The target was a GCN5 family N-acetyltransferase from Methylobacterium indicum. Its site was a largely helical surface with adjoining loops, and the binder was a nanobody of 118 residues.

Target sequence: MMTGFHLPLPDGDDRRPDPPDGDRLARLRFISAQARERYRSVPGLAGVADSPPLTEARFAACRVQVAVDDASGEIVGFAATRLLDGLLFLDNISVEAGASGRGIGTALLDRVRAWAARLNAPAITLTTFREPAWNGPWFRRHGFRPMPLDRIGPGLRAVMDR

Starting nanobody: QVQLQESGGGLVQPGGSLRLSCIASGRTSSLDDIGWFRQVPGKERTFVSGIYRSSGSTYYVNSVKGRFTISRDRAKNTVYLQMNSLKPEDTAVYYCAAIDDERFRLYWGQGTQVTVSS

Computed backbone of the complex, before any changes:
Amino acid sequence: MMTGFHLPLPDGDDRRPDPPDGDRLARLRFISAQARERYRSVPGLAGVADSPPLTEARFAACRVQVAVDDASGEIVGFAATRLLDGLLFLDNISVEAGASGRGIGTALLDRVRAWAARLNAPAITLTTFREPAWNGPWFRRHGFRPMPLDRIGPGLRAVMDR
Amino acid sequence: QVQLQESGGGLVQPGGSLRLSCIASGRTSSLDDIGWFRQVPGKERTFVSGIYRSSGSTYYVNSVKGRFTISRDRAKNTVYLQMNSLKPEDTAVYYCAAIDDERFRLYWGQGTQVTVSS
């Protein structure tokens, strides 16, 4: 069902990111890796399908919100955020390939917005590809705008230069 | 390059057991995670179980917990999936997958068919 999932609340009301659950690391990494397979058919971006997911160290530096399918109890998506240049950086958001089209990505992004508000972070930043419908166009429909070049901080510039 | 080779699939009756093997060859020292997916015709591959290389931590989807066990033999560069108490809904092509952080690659095996039927 399109609405048969929930986003577990983080433990307590701690204002710092929770470390990722080490027991679930492989699950999260495989969700991201499989989701990247769709780039294999995109001209100019096929190499992204071979990109690795976030490392264990990067997950440990992130707050991770998961989405859980109600019927199976399985993790079907996640969003990983961290502070970068004093803003909340969305390092990765991924939905399991078989669970796409259920509004899971939107729900995850809404939780990232709520977390930014709790932190009093003035903005959420990310990097994405301009053309595929699930990249730039999707984020623009969710209120994201291109960042002026003179406002890109050194941390985000390093991510972009990769 | 890394190549993954699955084996151990077959036809088994409900309640039976199979042991799948995944042998990794090539430059395997940079592989971080090895896991199993399965695919029913007309659907996407779905995650079954994984093992994180450095810690040995394992993860299972709920539908297989208590019935399937993932393990590894480091000397043989082999990962196993012991499948017990098999059910018809376990029928699928099973794929081994591995993540290589140094080469930024996801590798897949060729798949092995598992059929659980009377």
């Amino acid at each position: 069902m399109m609405t048969g999932f929930h986003l577990p609340l983080p433990d307590g009301d701690d204002r710092r990111p929770d470390p990722p659950d080490g027991d679930r690391l492989a699950r999260l990494r495989f969700i991201s890796a499989q989701a990247r397979e769709r780039y294999r058919s995109v001209p100019g971006l096929a190499g992204v399908a071979d990109s690795p997911p976030l490392t264990e160290a990067r997950f440990a530096a992130c707050r991770v919100q998961v989405a859980v399918d109600d019927a199976s109890g399985e993790i079907v998506g996640f969003a990983a955020t961290r502070l970068l240049d004093g803003l909340l950086f969305l390092d990765n958001i991924s939905v399991e390939a078989g669970a796409s089209g259920r509004g899971i990505g939107t729900a995850l992004l809404d939780r990232v917005r709520a977390w930014a508000a709790r932190l009093n972070a003035p903005a959420i930043t990310l990097t994405t590809f301009r053309e595929p419908a699930w990249n730039g166009p999707w984020f623009r429909r969710h209120g994201f705008r291109p960042m002026p070049l003179d406002r890109i901080g050194p941390g985000l510039r390093a991510v972009m230069d990769r | 390059q890394v190549q993954l080779q699955e084996s151990g699939g077959g036809l088994v009756q409900p309640g039976g057991s199979l042991r799948l093997s995944c042998i990794a060859s090539g430059r395997t020292s940079s592989l971080d995670d090895i896991g199993w997916f399965r695919q029913v015709p007309g659907k996407e591959r779905t995650f079954v179980s994984g093992i994180y290389r450095s810690s040995g931590s394992t993860y299972y989807v709920n539908s297989v917990k208590g019935r399937f066990t993932i393990s590894r033999d480091r000397a043989k560069n082999t990962v196993y999936l012991q499948m017990n108490s098999l059910k018809p809904e376990d029928t699928a092509v099973y794929y081994c997958a591995a993540i290589d952080d140094e080469r930024f690659r996801l590798y897949w095996g060729q798949g092995t068919q598992v059929t659980v039927s009377s």

Residues are numbered sequentially along each chain, without an antibody numbering scheme. All complexes were modelled and all outcomes predicted from them, with nothing measured.

At the start, the binder's CDR loops and framework both met the target helix bearing R27, R29, F30 and A33. CDR2 also reached target D23 and E56, and CDR3 lay along target D50 to P53. Every substitution below was in the binder, and each mutant was built on the best design so far and compared with it.

The first mutant was Y59->F, in CDR2, where the tyrosine rested against target D23, R24 and R27. It was predicted to bind worse, and no reliable binding arrangement emerged. Phenylalanine lacks only the hydroxyl, so that polar group may have suited these charged neighbours.

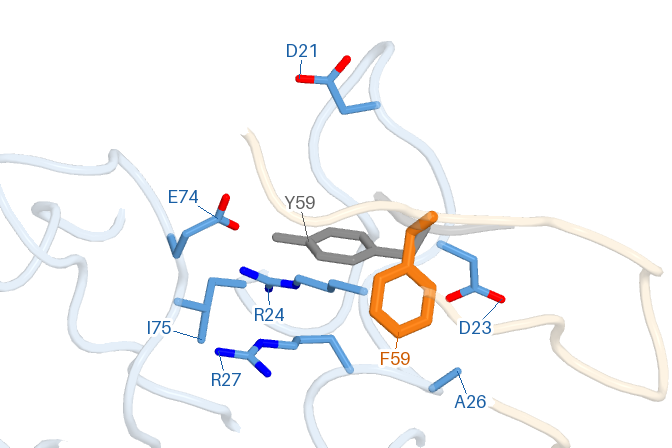
Y59->F near target D23, R24 and R27, with the old side chain gray, the new one orange and target residues blue. Each close-up shows one of several predicted models, with close polar atoms joined by dashes; the text counts only contacts that most of the models share.

Next came G35->Q/Y59->F/D101->L. In CDR1, G35 grazed target F30; Y59 lay against target D23, R24 and R27; and D101 in CDR3 formed a salt bridge with target R29. Affinity was estimated to be lower than that of the starting design, and the placement was uncertain. Y59->F had already been unfavorable alone, so the effects of added bulk at 35 and lost charge at 101 could not be read.

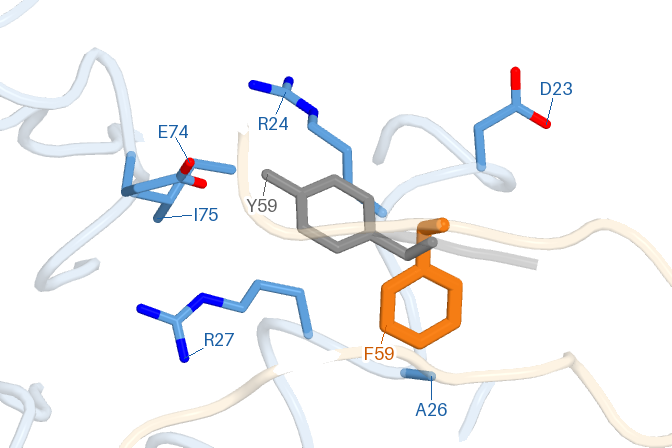
Y59->F beside target D23, R24 and R27, with the mutant laid onto the earlier design's pose.

Y59->P replaced the same tyrosine, the neighbour of target D23, R24 and R27, with proline. The predicted affinity trailed that of the starting design, again without a dependable pose. Proline lacks both the aromatic ring and the hydroxyl, and it constrains the backbone. Taken with phenylalanine, this suggested that the site preferred the whole tyrosine side chain.

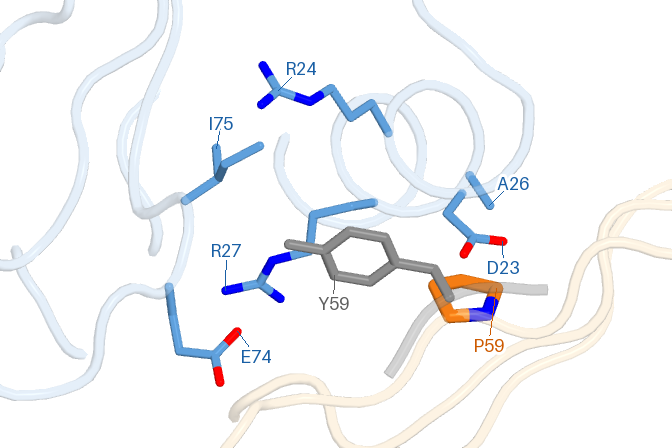
Y59->P beside target D23, R24 and R27.

T58->V changed a CDR2 threonine that only brushed target D23. This mutant was predicted to bind better and became the best design so far. Valine, which has a methyl in place of the hydroxyl, remained just as peripheral, and binder Y52 lost its hydrogen bond to target E56. The contacts did not explain the gain.

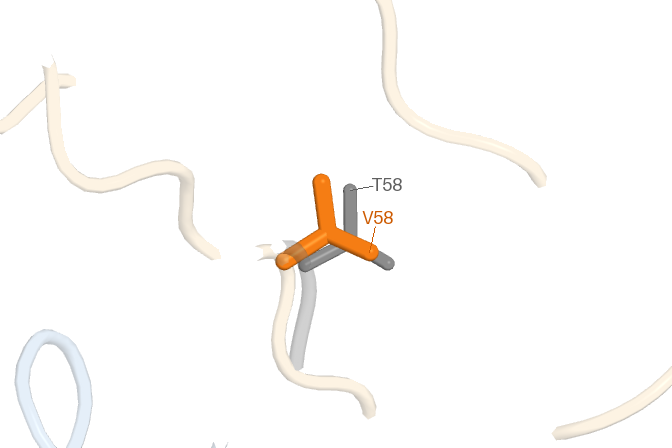
T58->V, with no target residue close enough to be drawn.

R105->M removed a CDR3 arginine that formed a salt bridge with target D50. Its estimated affinity was close to that of the best design so far, and it was not kept. Methionine lay against D50, and the two backbones shared a hydrogen bond. These contacts apparently served about as well as the charge pair.

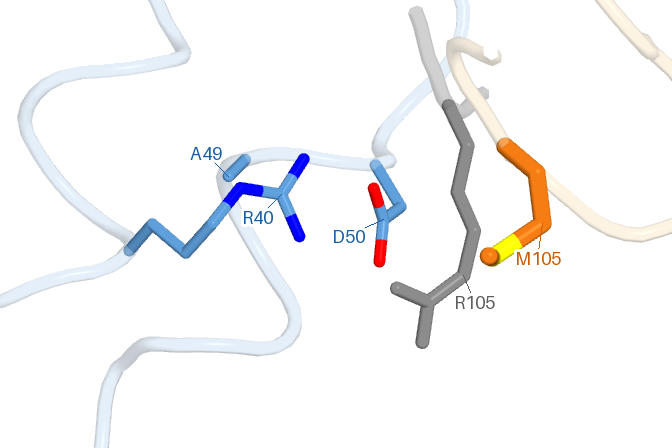
R105->M near target R40, A49 and D50.

In V58->H/I99->F/E102->H, V58 had skimmed target D23, I99 in CDR3 had nestled against target R29, F30 and A33, and E102 had no lasting partner. The computed affinity fell far behind that of the best design so far, and the complex could not be modelled with confidence. A rigid ring at 99 may have crowded the helix, although either histidine could have contributed.

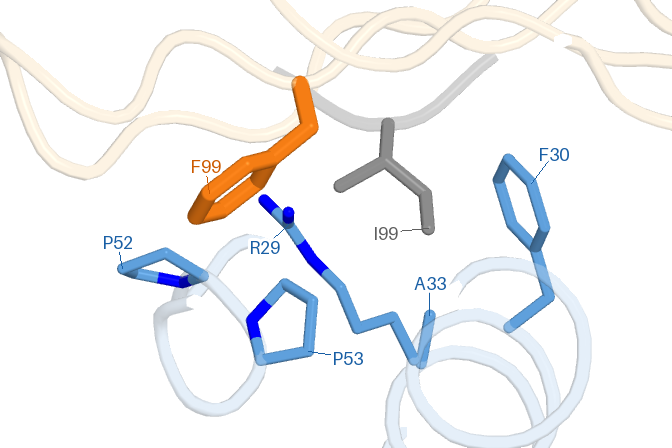
I99->F among target R29, F30, A33, P52 and P53.

The next mutant was I34->M/Y52->D/R105->S. I34 in CDR1 lightly touched target F30, Y52 in CDR2 leaned on target L25, R29 and E56, and R105 paired with target D50. It was predicted to bind far worse, with no convincing pose. Aspartate at 52 could have been repelled by E56, but the three substitutions were not separated.

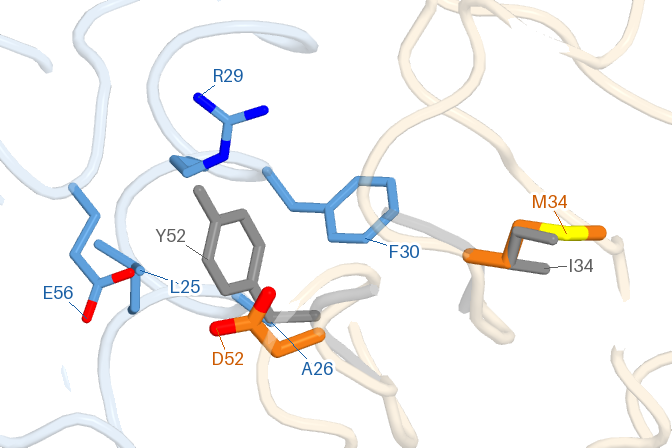
Y52->D and I34->M near target L25, R29, F30 and E56, with the mutant laid onto the earlier design's pose.

F104->G removed a CDR3 ring that lay against target A33, R36 and the stretch from A49 to P53. Affinity was estimated to be far higher, and this became the best design so far, with V58 retained. Glycine made only glancing contact with target D50, S51 and P52. The ring may have been an awkward fit, or glycine may have let the loop adopt a more comfortable shape. Touching many residues had not made the side chain useful.

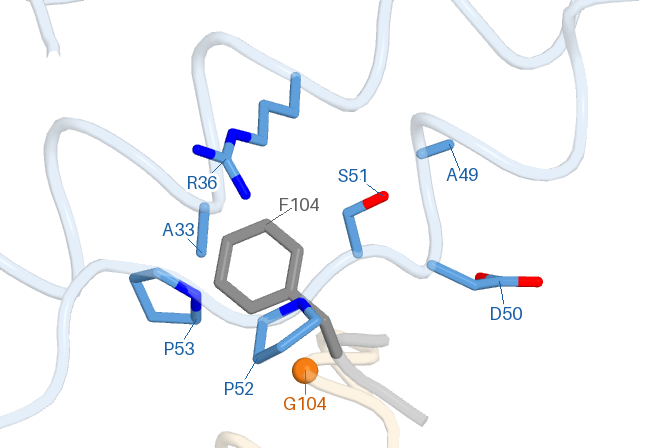
F104->G near target A33, R36 and A49 to P53.

Y52->S/S57->Q/R105->M followed. Y52 rested on target L25, R29 and E56, and S57 in CDR2 grazed target G22 and D23. R105 bridged to target D50 but also sat near the like charge of target R40. The predicted affinity roughly equalled that of the best design so far, which stayed in place. Serine had no lasting contact, glutamine reached G22 and D23, methionine lay against D50, and binder D33 gained contact with target A26. Gains and losses may have cancelled, but the tyrosine was dispensable in this combination.

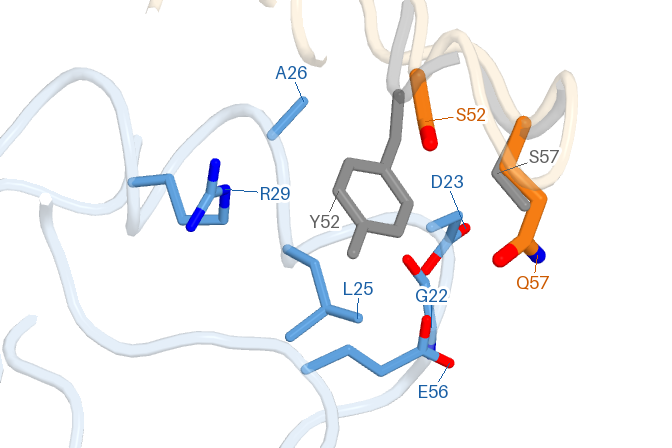
Y52->S and S57->Q near target G22, D23, L25, R29 and E56.

S54->G altered a CDR2 serine with no regular partner on the target. The mutant was predicted to bind about the same and was not carried forward. Glycine made no lasting contact either, consistent with a position outside the interface.

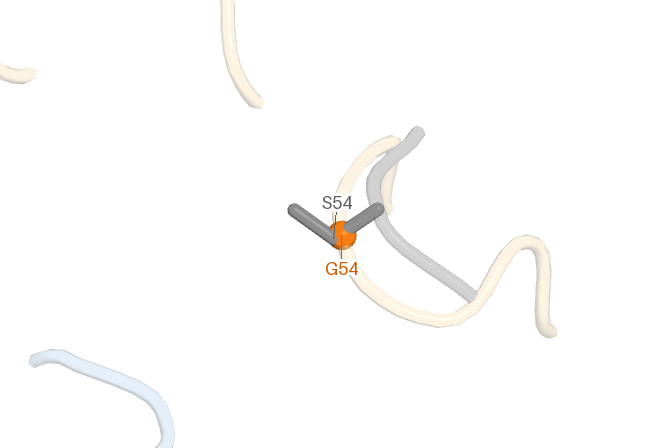
S54->G, with no target residue near enough to appear.

In D32->G/R53->L/S57->Q, D32 in CDR1 had formed a salt bridge with target R29, R53 in CDR2 had no stable contact, and S57 had brushed target G22 and D23. Estimated affinity was higher, and all three substitutions joined V58 and G104 in the best design so far. Glycine only skimmed R29, leucine stayed clear of the target, and glutamine settled against G22. Binder D33 and D101 still paired with R29, which may have made D32 redundant. No single substitution could be credited.

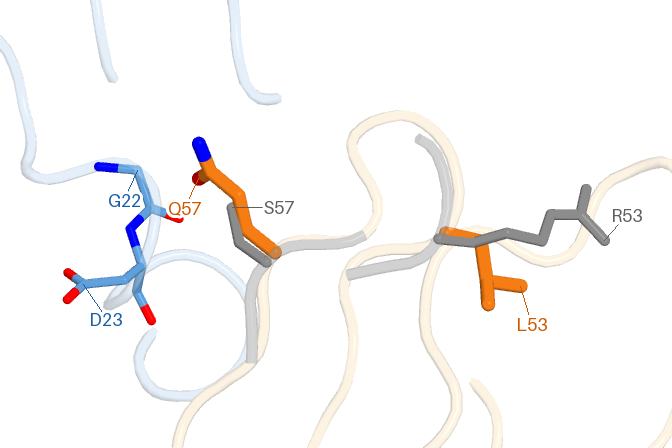
S57->Q and R53->L, with target G22 and D23.

Then came D33->S/Y52->F/L106->M. D33 in CDR1 lay against target R29 and F30 and formed a salt bridge with R29. Y52 touched target L25, R29 and E56, while L106 in CDR3 covered target F30, A33, Q34 and E37. The predicted affinity trailed the best design so far by a wide margin. Serine still touched F30 but offered R29 a hydrogen bond in place of the salt bridge. Phenylalanine no longer reached R29, methionine kept only F30 and A33, and binder A97 lost contact with F30. The grip on the helix seemed to have loosened in several places at once.

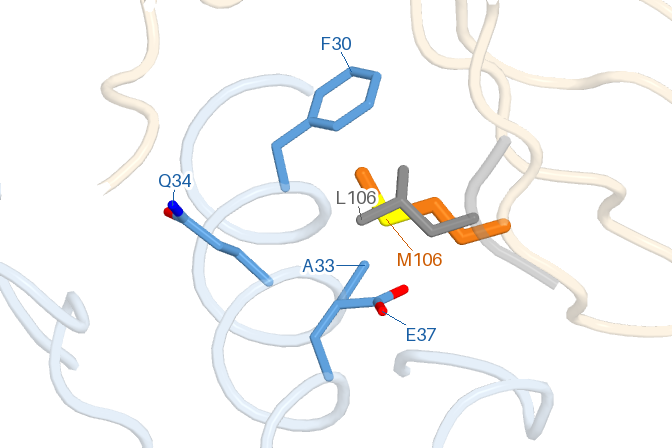
L106->M beside target F30, A33, Q34 and E37.

G35->T added a branched side chain where glycine made slight contact with target F30. This mutant was predicted to bind far worse, and its position on the target was unresolved. The glycine may have been leaving room for the F30 ring, so that its lack of a side chain was what made it fit.

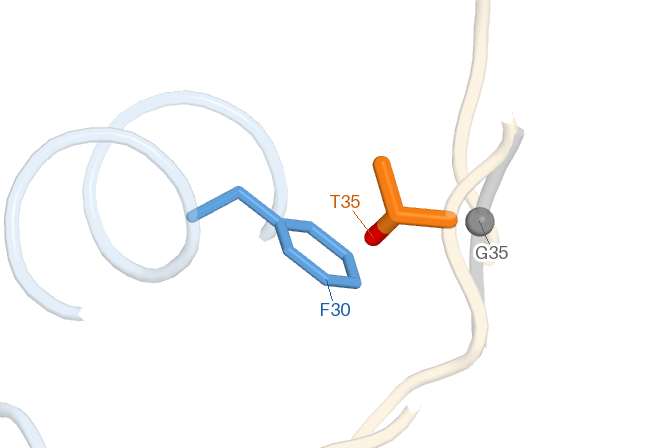
G35->T beside target F30, with the mutant laid onto the earlier design's pose.

G35->S put a smaller side chain at the same glycine next to target F30. Its affinity was estimated to be far lower than that of the best design so far, again with no trustworthy pose. Serine, threonine and the earlier mutant containing glutamine all fitted the idea that there was no spare room here, though a need for glycine's backbone freedom would also explain them.

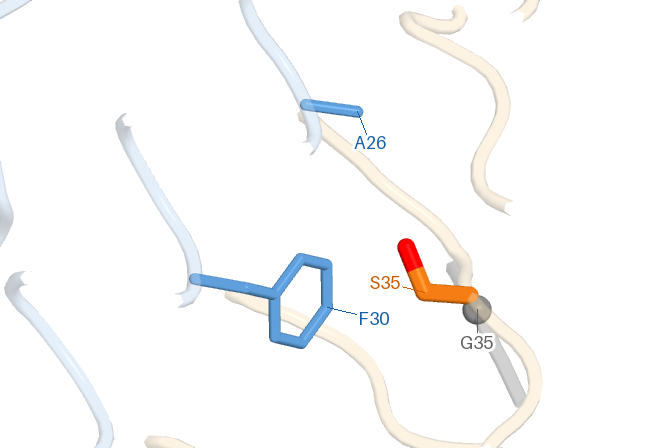
G35->S near target A26 and F30.

D33->G removed the aspartate that touched target F30 and formed a salt bridge with target R29. The computed affinity fell far short of the best design so far, and no dependable arrangement was found. As with the earlier serine, the negative charge was gone. That charge probably mattered, perhaps especially once its neighbour D32 had been replaced.

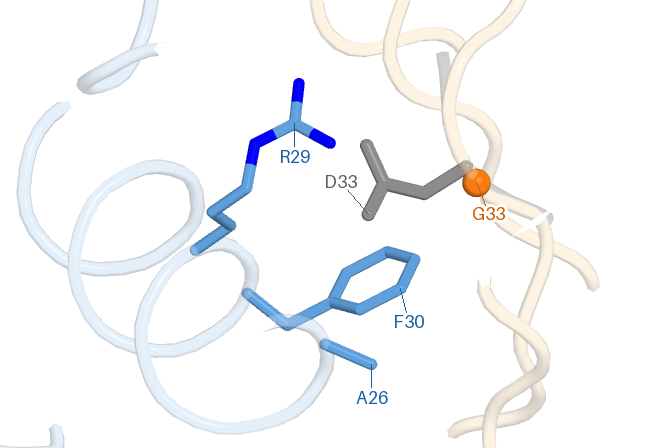
D33->G near target A26, R29 and F30.

I99->E replaced the isoleucine lying among target R29, F30, A33 and P53. The mutant was predicted to bind far worse, and its docking was uncertain. Although R29 was nearby, glutamate would have brought a charge into a mostly nonpolar patch, where shedding water is costly. With the earlier mutant containing phenylalanine, this suggested a preference for a medium-sized aliphatic side chain.

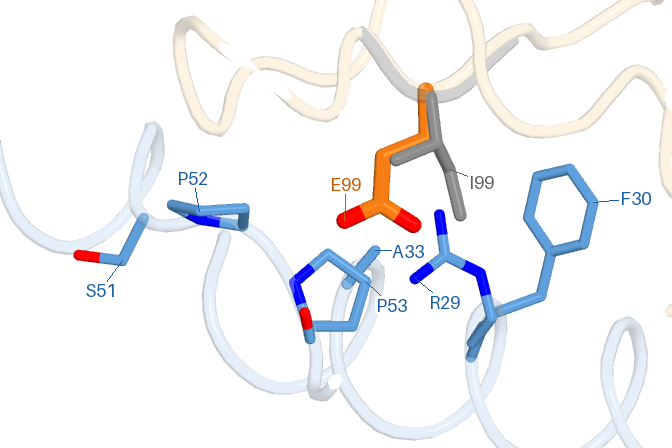
I99->E near target R29, F30, A33 and P53, with the mutant laid onto the earlier design's pose.

The best design overall carried D32->G/R53->L/S57->Q/T58->V/F104->G. It was predicted to bind far better than the starting nanobody, and its interface was modelled with confidence.

Final nanobody: QVQLQESGGGLVQPGGSLRLSCIASGRTSSLGDIGWFRQVPGKERTFVSGIYLSSGQVYYVNSVKGRFTISRDRAKNTVYLQMNSLKPEDTAVYYCAAIDDERGRLYWGQGTQVTVSS

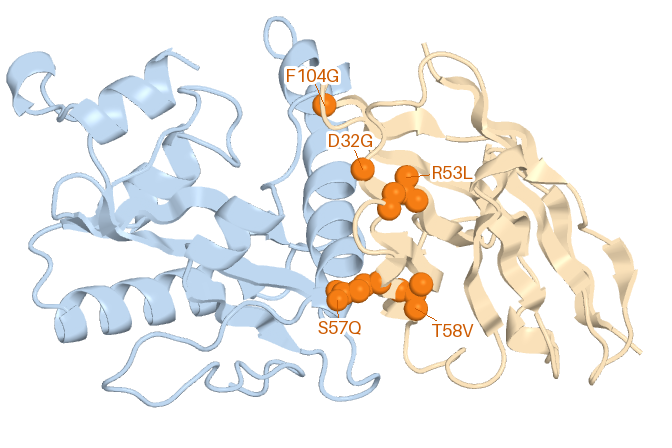
The whole final complex, with the target pale blue, the binder pale orange and side chains that differ from the start as orange spheres.

The predictions favored a close, nonpolar fit around target F30, supplied by binder F37, F47, A97, I99 and L106, with glycine at 35. Beside it, target R29 was met by acidic side chains at binder 33 and 101, with direct evidence for keeping D33, while D32 could be spared. Tyrosine was preferred at binder 59, against target D23, R24 and R27. Framework contacts completed the interface, including binder R45 with target Q34, W108 with target E37 and N62 with target S72 to E74, but these were never varied.

At the edges, the predictions favored glycine over phenylalanine at binder 104 and, for unclear reasons, valine at 58. Q57 against target G22 and L53 were supported only in combination, and position 105 accepted methionine as well as arginine. The changes to avoid were adding a side chain at 35, removing the acid at 33, replacing the tyrosine at 59, and placing a negative charge, or possibly a large ring, at 99.